# Nanobody edits against molybdopterin-guanine dinucleotide biosynthesis protein B

A helix-borne tryptophan was the landmark of this site on molybdopterin-guanine dinucleotide biosynthesis protein B from Bacillaceae. Lysines, an isoleucine and a glutamate followed along the helix, and further aromatic residues lay nearby. The binder was a nanobody of 119 residues. All structures and all changes in binding described here were computed, and none was confirmed by measurement.

Target sequence, possibly a single domain: MNVWQVVGYKNSGKTTLMEKWVKIASSEGYRVGTIKHHGHGGEPERRYATTDSERHERAGAVCVSVEGGGLLQIHARQSSWSLAQILSFYQLLPLDFVLVEGYKSERYPKVVMVRNEED

Starting nanobody: QVQLVESGGGLVQAGGSLRLSCGASGTTFILDVMGWYRQASGKQRELVASILSLGGTKYADSVKGRFTISRDNAKNTVYLQMNSLKPEDTAVYYCKASRLVNGKILVYWGQGTQVTVSS

Backbone model:
């Protein structure tokens, strides 16, 4: 499983580059995973549905999941998550590669966003 | 416009090797994906191998361990090293390239080069 990081300053086009690579690689039959580091300031935004797994989480479960139609949703909480731990979950999936937005201190091959101009 | 020109096909005995090349002209930009497809007589065109400009590769199961794809981004050239060739590798081999521009995937095909593997 190959891993590349996209790193750079805020508003440097990281998300746009991530979307580009996901789109064109998927159109070629690559199985792509993505990971984004949420910036400081708390938890990432959630979109709740009223579900039994959400009730399980509110009751104190530290990891909940719902599967249906080949879609797996997981919410897992611990005091912190490393990129290596997240990639360990991804190794269970038949991915060709993983694109990581952020995690500047990690040592995977990087694309550094300084200038990203394409005609 | 972008034109893809294949070379290196021919007749070879089983167990032999060939190296295909495909050069792109008519562009100053690096193509996001380059690769090789093949079509045997009476069959549908199938992926052989592809390579991203970042270096990620994908192979058909039937050629893994025998074929190697590589590219030279400065020349916009893709190569396919084909070793341990078998009669079932006989096909017209097509170069394909693609580029994402303004949300659209532009796809280019070469005219094809014949590879014939005799027993």
């Amino acid at each position: 499983m190959n891993v590349w990081q996209v790193v750079g300053y805020k508003n440097s086009g990281k998300t746009t580059l991530m979307e580009k690579w996901v789109k064109i690689a998927s159109s070629e039959g690559y199985r792509v995973g993505t990971i984004k580091h949420h910036g400081h300031g708390g938890e990432p935004e959630r979109r709740y549905a009223t579900t039994d797994s959400e009730r399980h989480e509110r009751a104190g479960a530290v990891c909940v999941s719902v599967e249906g139609g080949g879609l797996l949703q997981i919410h897992a909480r611990q005091s912190s998550w490393s990129l290596a731990q997240i990639l360990s979950f991804y190794q269970l999936l038949p991915l060709d590669f993983v694109l990581v937005e952020g995690y500047k201190s990690e040592r995977y091959p990087k694309v550094v966003m300084v200038r990203n101009e394409e005609d | 416009q972008v034109q893809l020109v294949e070379s290196g096909g021919g007749l070879v005995q089983a167990g032999g090797s060939l190296r295909l090349s495909c050069g792109a002209s008519g562009t100053t930009f690096i193509l996001d994906v380059m690769g090789w497809y093949r079509q045997a007589s009476g069959k549908q065109r199938e992926l052989v191998a592809s390579i991203l400009s970042l270096g990620g590769t994908k192979y058909a199961d039937s050629v893994k361990g025998r074929f190697t794809i590589s590219r030279d981004n400065a020349k916009n050239t893709v190569y396919l090293q084909m070793n341990s060739l078998k009669p079932e590798d006989t096909a017209v081999y097509y170069c394909k390239a693609s580029r994402l521009v303004n949300g659209k995937i532009l796809v280019y095909w070469g005219q094809g080069t014949q590879v014939t593997v005799s027993s």

Numbering runs sequentially along each chain, with no antibody scheme. At the start, the binder's CDR2 loop lay against the target's Trp21, Tyr30 and Phe97, while CDR1 and CDR3 met the helix between Lys20 and Glu28. Each trial made one edit to the best design so far, called the reference.

## Trial 1: glycine 103 to glutamate

With glycine 103 to glutamate in CDR3, predicted binding stayed level. Both residues hydrogen-bonded to the target's Lys23 through their backbone. The new carboxylate formed no salt bridge with that lysine and apparently added little. The edit was not kept.

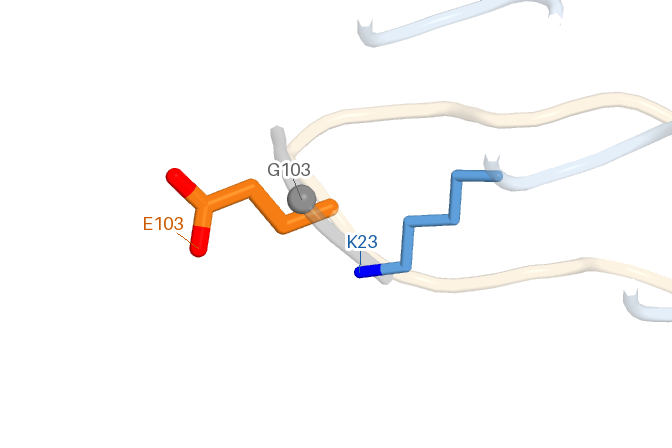
Glycine 103 to glutamate beside the target's Lys23, with the old side chain gray, the new one orange and target residues blue. Only one of the repeated predictions is pictured each time, with dashes for its possible hydrogen bonds; the description keeps to bonds found in a majority of the models.

## Trial 2: leucine 100 to glutamine

For predicted binding, leucine 100 to glutamine in CDR3 was neutral. Leucine had rested against the target's Lys20 and Lys23, whose long side chains offer hydrocarbon surface. Glutamine stayed against Lys20 and hydrogen-bonded to its backbone but left Lys23, probably an even trade. Leucine was retained.

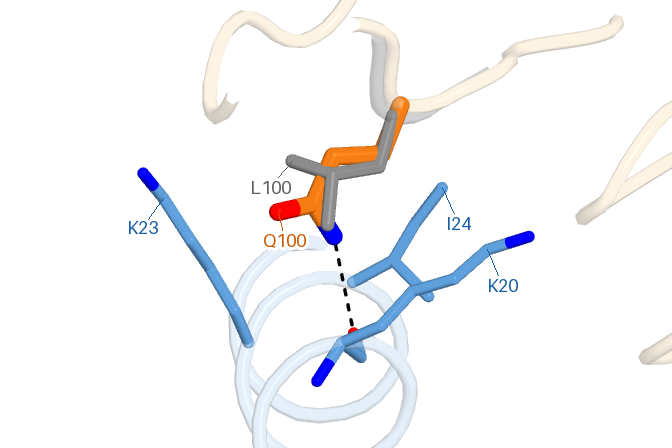
Leucine 100 to glutamine with the target's Lys20, Lys23 and Ile24.

## Trial 3: phenylalanine 29 to serine

Carrying phenylalanine 29 to serine in CDR1, the modelled complex appeared as stable as the reference. Neither residue made lasting contact with the target, which may be why losing the ring cost nothing. The reference was unchanged.

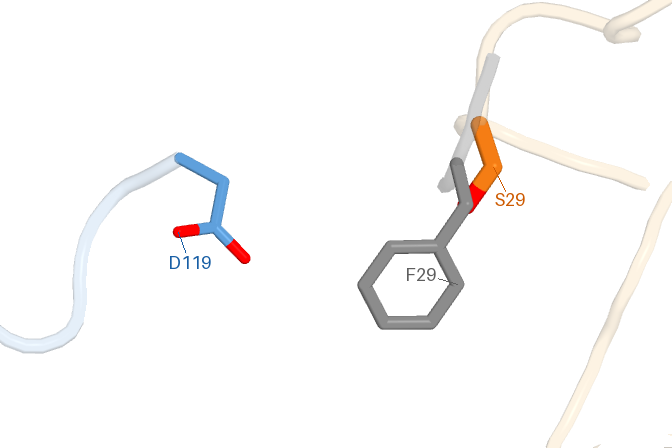
Phenylalanine 29 to serine with the target's Asp119.

## Trial 4: serine 98 to alanine

Serine 98 to alanine in CDR3 gave what was predicted to be a poorer binder than the reference. Serine had hydrogen-bonded to the target's Glu28, whereas alanine only leaned against it. A carboxylate at an interface needs polar partners to replace the water it sheds, and losing one probably explained the result. Serine stayed.

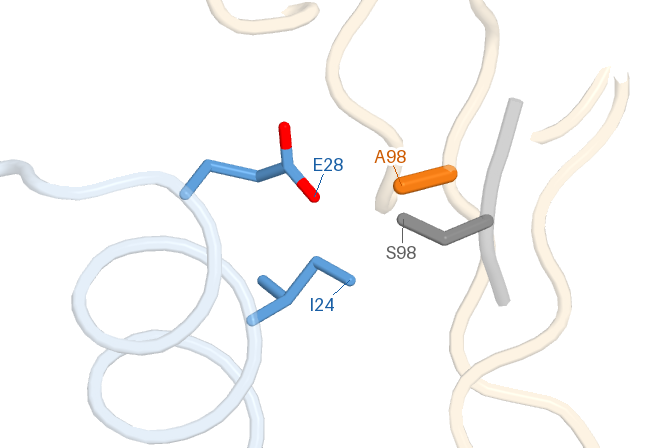
Serine 98 to alanine with the target's Ile24 and Glu28.

## Trial 5: isoleucine 105 to threonine

The form with isoleucine 105 to threonine in CDR3 was predicted to perform worse than the reference. Isoleucine had sat against the target's Ile24, but threonine only grazed Ile24 and Ser27. Although also branched, threonine is shorter and more polar, and it likely covered this hydrophobic part of the helix less well. The edit was dropped.

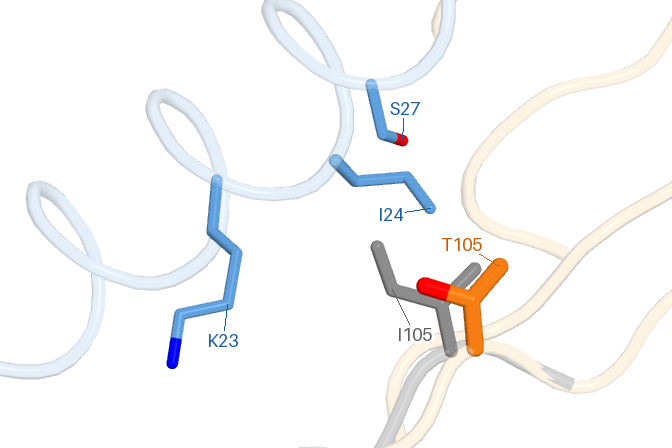
Isoleucine 105 to threonine with the target's Lys23, Ile24 and Ser27.

## Trial 6: leucine 54 to tyrosine

Benchmarked against the reference, leucine 54 to tyrosine in CDR2 ranked lower for predicted binding. Leucine had touched the target's Trp21 and Val111, and tyrosine extended this to Trp4, Phe97 and Leu99. Wider contact therefore did not help. One possible reason was that tyrosine carried a hydroxyl into nonpolar surroundings without gaining a hydrogen bond. The reference stood.

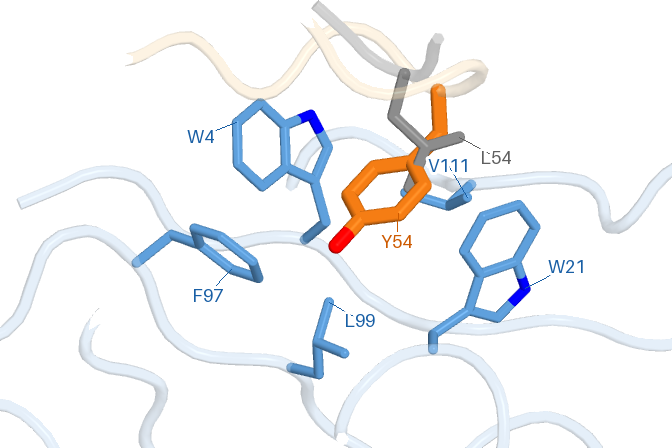
Leucine 54 to tyrosine with the target's Trp4, Trp21, Phe97, Leu99 and Val111.

## Trial 7: leucine 52 to asparagine

Given leucine 52 to asparagine in CDR2, predicted binding dropped sharply. Leucine had nestled among the target's Trp21, Tyr30 and Phe97. The variant could not be placed reliably on the target, so its contacts were unknown. Asparagine is near leucine in size, but its amide was presumably a poor match for this aromatic cluster. Leucine was kept.

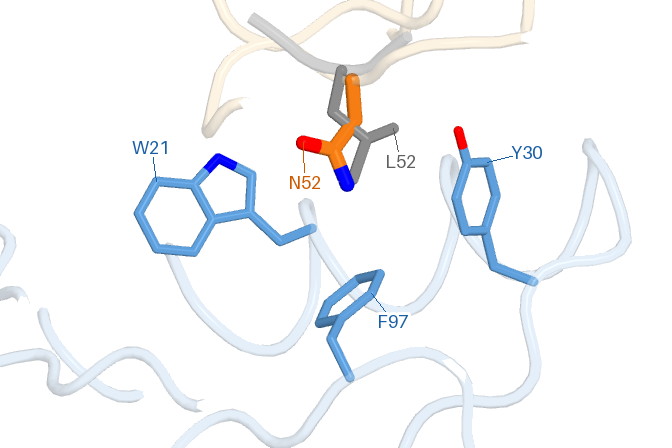
Leucine 52 to asparagine with the target's Trp21, Tyr30 and Phe97.

## Trial 8: serine 50 to threonine

As far as modelled binding went, serine 50 to threonine in CDR2 was neutral. Threonine preserved serine's backbone and side-chain hydrogen bonding to the target's Tyr30 and also pressed against that residue. The shared hydroxyl seemed to matter more than the extra methyl group. Serine remained.

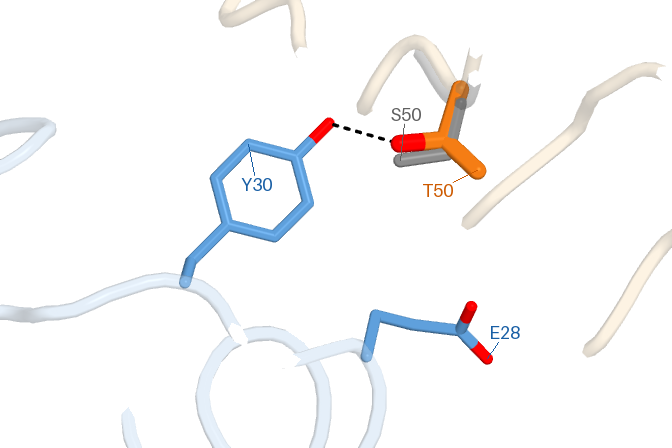
Serine 50 to threonine with the target's Glu28 and Tyr30.

## Trial 9: aspartate 32 to phenylalanine

With aspartate 32 to phenylalanine in CDR1, the computed complex appeared far less stable than the reference. Aspartate had formed a salt bridge with the target's Lys20 and touched Trp21. No trustworthy arrangement emerged for the variant. A rigid, nonpolar ring may have fitted badly beside the charged lysine, though its bulk and the loss of polarity could not be told apart. The edit was discarded.

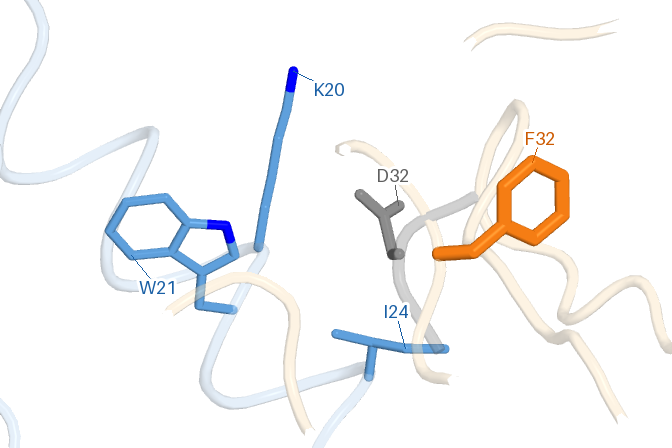
Aspartate 32 to phenylalanine with the target's Lys20, Trp21 and Ile24.

## Trial 10: glycine 56 to asparagine

Glycine 56 to asparagine in CDR2 yielded a binder expected to be on par with the reference. The backbone hydrogen bond to the target's Tyr30 survived, and asparagine added contact with Phe97. There was evidently room for a side chain, but a polar one may have gained little against an aromatic ring. The edit was not adopted.

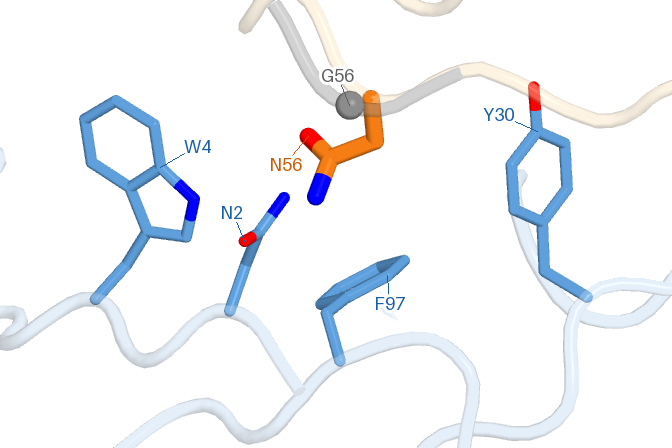
Glycine 56 to asparagine with the target's Asn2, Trp4, Tyr30 and Phe97.

## Trial 11: leucine 54 to phenylalanine

The form with leucine 54 to phenylalanine in CDR2 was predicted to perform better than the reference. Phenylalanine kept leucine's contacts with the target's Trp21 and Val111 and reached Trp4 and Phe97. Tyrosine had reached these too, which suggested that the patch welcomed a ring but not the added hydroxyl.

Elsewhere, the binder's Ile30 met the target's Val114, and the binder's Leu52 met the target's Ala25. The binder's Asp32 lost its salt bridge to Lys20 and its contact with Trp21, yet the design still advanced and became the reference.

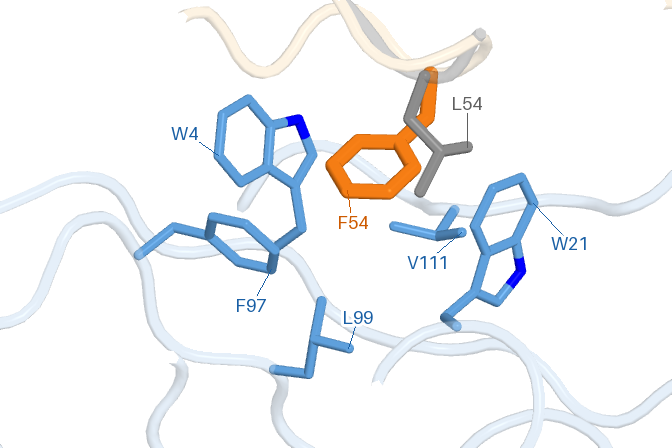
Leucine 54 to phenylalanine with the target's Trp4, Trp21, Phe97, Leu99 and Val111.

## Trial 12: valine 101 to isoleucine

Set against the new reference, valine 101 to isoleucine in CDR3 ranked equally for predicted binding. Valine had only brushed the target's Glu118 and Asp119, and isoleucine made no persistent contact. This acidic end of the chain probably offered little to a larger hydrocarbon. Valine stayed.

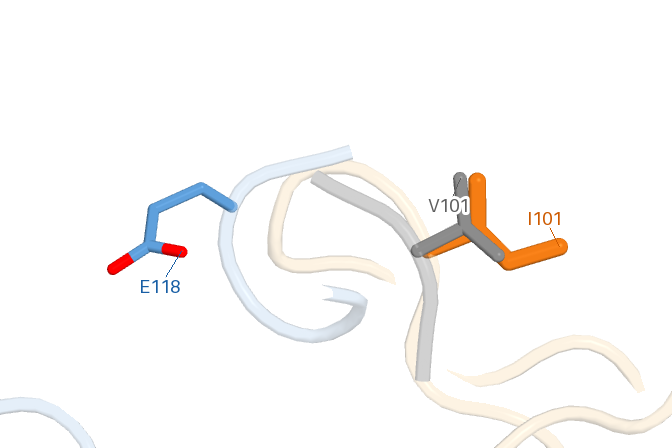
Valine 101 to isoleucine with the target's Glu118.

## Trial 13: phenylalanine 29 to arginine

Given phenylalanine 29 to arginine in CDR1, predicted binding rose. In this reference, phenylalanine had lain against the target's Glu118. Arginine instead formed a salt bridge with Asp119, and the binder's Asp32 regained its contacts with the target's Lys20 and Trp21. A long, positive side chain plausibly suited the acidic tail, where the short serine had earlier gained nothing, though the restored Asp32 contacts may have contributed. This design, carrying Phe54 and Arg29, became the reference.

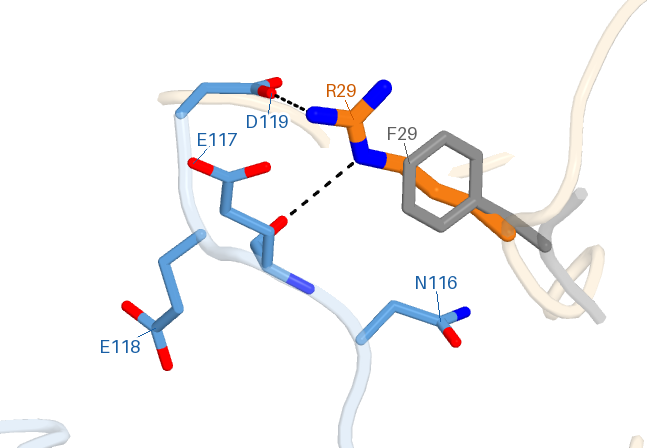
Phenylalanine 29 to arginine with the target's Asn116, Glu117, Glu118 and Asp119.

## Trial 14: glycine 56 to valine

For predicted binding, glycine 56 to valine in CDR2 was beneficial. Glycine had by now only skimmed the target's Trp4 and Tyr30, whereas valine settled against Asn2, Trp4, Tyr30 and Phe97. Its compact, nonpolar side chain likely filled space among the rings, enough to offset a lost salt bridge between the binder's Lys58 and the target's Asp96. Asparagine had brought no such gain, although it was tried in an earlier design. Val56 joined Phe54 and Arg29 in the reference.

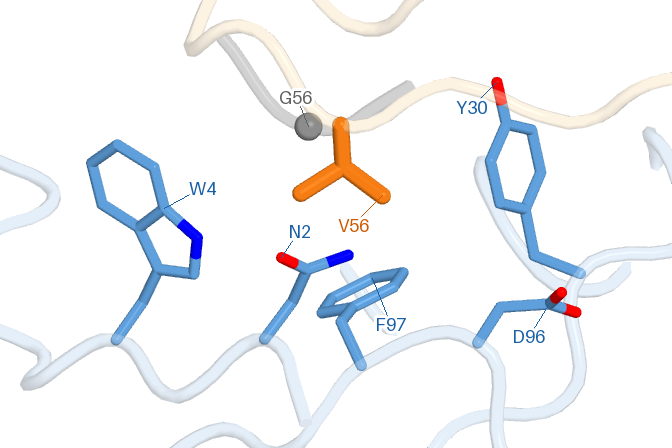
Glycine 56 to valine with the target's Asn2, Trp4, Tyr30, Asp96 and Phe97.

## Trial 15: asparagine 102 to serine

Carrying asparagine 102 to serine in CDR3, the modelled complex appeared as stable as the reference. Asparagine had made glancing contact with the target's Glu118 and Asp119, and serine held no contact at all. The binder's Val101 also slipped off Asp119, suggesting that these peripheral contacts counted for little. The edit was not kept.

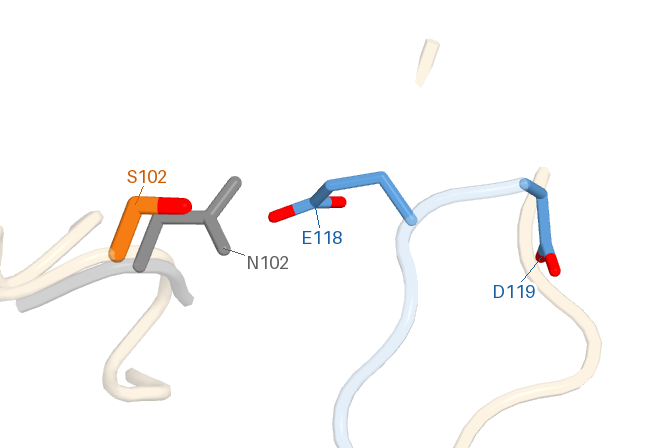
Asparagine 102 to serine with the target's Glu118 and Asp119.

## Trial 16: asparagine 102 to lysine

Asparagine 102 to lysine in CDR3 produced a binder predicted to match the reference. Asparagine's faint contact with the target's Glu118 and Asp119 disappeared, lysine found no stable partner, and the binder's Val101 again left Asp119. Placing a positive charge near the acidic tail was apparently not enough without an actual pairing. Asparagine remained.

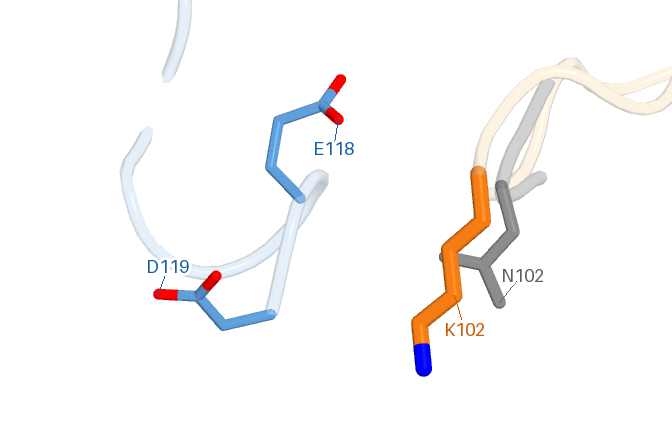
Asparagine 102 to lysine with the target's Glu118 and Asp119.

## Trial 17: phenylalanine 54 to leucine

The form with phenylalanine 54 to leucine in CDR2 was predicted to perform worse than the reference. Leucine still touched the target's Trp4, Trp21 and Val111 but no longer reached Phe97, and the binder's Val101 lost the target's Asp119. This reversal supported the value of the ring even with Arg29 and Val56 in place. Phenylalanine was retained.

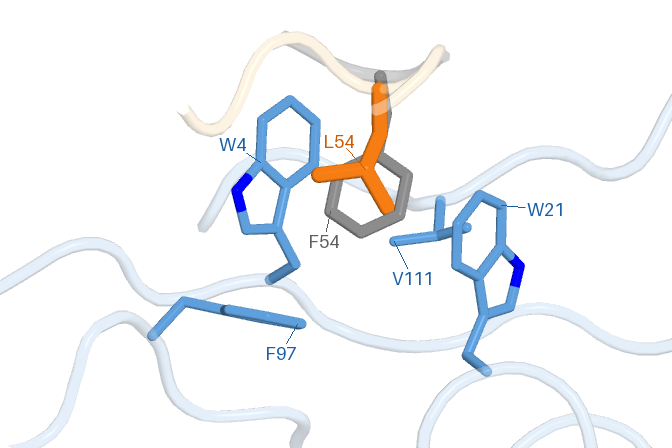
Phenylalanine 54 to leucine with the target's Trp4, Trp21, Phe97 and Val111.

## Trial 18: aspartate 32 to arginine

Compared with the reference, aspartate 32 to arginine in CDR1 ranked about equally for predicted binding. Arginine kept aspartate's contacts with the target's Trp21 and Ile24 but lost the salt bridge to Lys20. The binder's Ser98 gained contact with Ile24, while its Ile105 left Ile24 and its Val101 left Asp119. These contacts did not explain why reversing the charge was tolerated, but the salt bridge was evidently dispensable here. Aspartate stayed.

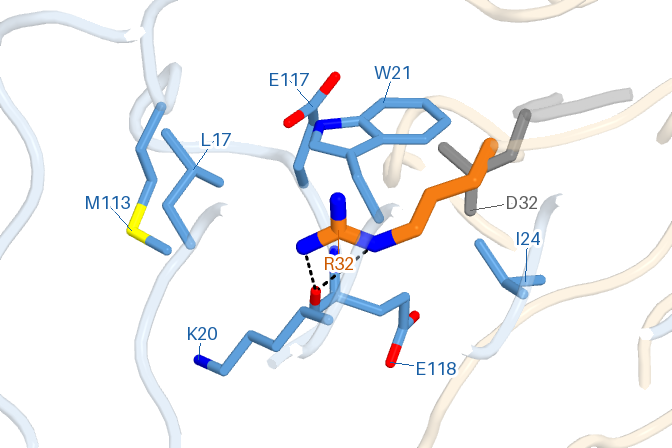
Aspartate 32 to arginine with the target's Leu17, Lys20, Trp21, Ile24, Met113, Glu117 and Glu118.

## Trial 19: aspartate 32 to valine

With aspartate 32 to valine in CDR1, predicted binding dropped. Like arginine, valine touched the target's Trp21 and Ile24 without bridging to Lys20. The binder's Arg29 and Ser98 gained contact with Asp119 and Ile24 respectively, while its Leu52 lost Trp21 and its Val101 lost Asp119.

Since arginine had been tolerated, the missing salt bridge alone could not account for the drop. Both valine and phenylalanine fared poorly, so the position may have preferred a polar side chain, and the disturbance of Leu52 may have added to the cost. The edit was dropped.

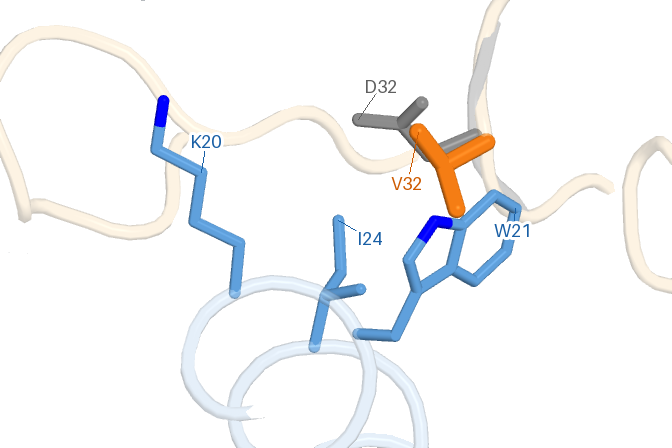
Aspartate 32 to valine with the target's Lys20, Trp21 and Ile24.

## The final design

The best design was the one from trial 14, combining leucine 54 to phenylalanine, phenylalanine 29 to arginine and glycine 56 to valine. It was predicted to bind far better than the starting nanobody, and its interface was modelled with confidence.

Final nanobody: QVQLVESGGGLVQAGGSLRLSCGASGTTRILDVMGWYRQASGKQRELVASILSFGVTKYADSVKGRFTISRDNAKNTVYLQMNSLKPEDTAVYYCKASRLVNGKILVYWGQGTQVTVSS

In this model, the binder's Arg29 lay against the target's Glu117 without the earlier salt bridge to Asp119, so its exact partner in the tail was uncertain. The binder's Lys58 sat close to the like charge of the target's Arg31, a possible repulsion that no trial tested.

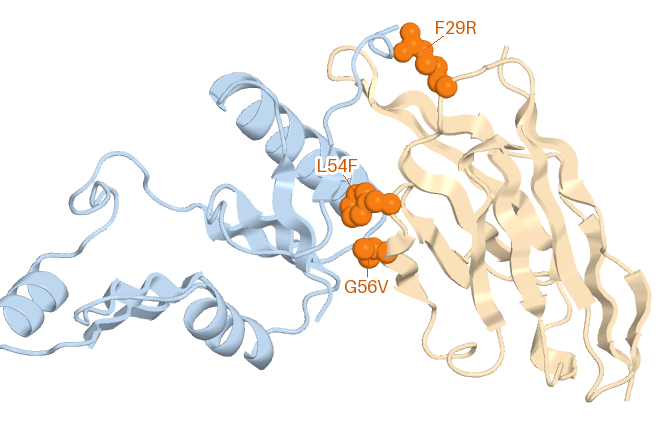
The whole final complex, with the target pale blue, the binder pale orange and the side chains that differ from the start shown as orange spheres.

## What the predictions favored

Above all, the predictions favored nonpolar CDR2 side chains against the target's Trp4, Trp21, Tyr30 and Phe97: leucine at binder position 52, phenylalanine at 54 and valine at 56. Asparagine at 52 and tyrosine at 54 were the edits to avoid there. Either serine or threonine at 50 maintained the hydrogen bonding to the target's Tyr30.

Along the helix, they favored the binder's hydrophobic Ile105 against the target's Ile24 and the hydroxyl of its Ser98 against Glu28; threonine and alanine, respectively, were poorer. The binder's Lys96 and framework Tyr37 also engaged Glu28 but were never varied. Binder position 32 accepted aspartate or arginine, while valine and especially phenylalanine were disfavored.

Near the target's acidic tail, the predictions favored arginine at binder position 29. The edits tried at binder positions 100 to 103 left predicted binding about where it was, so that stretch of CDR3 appeared tolerant but offered no gain.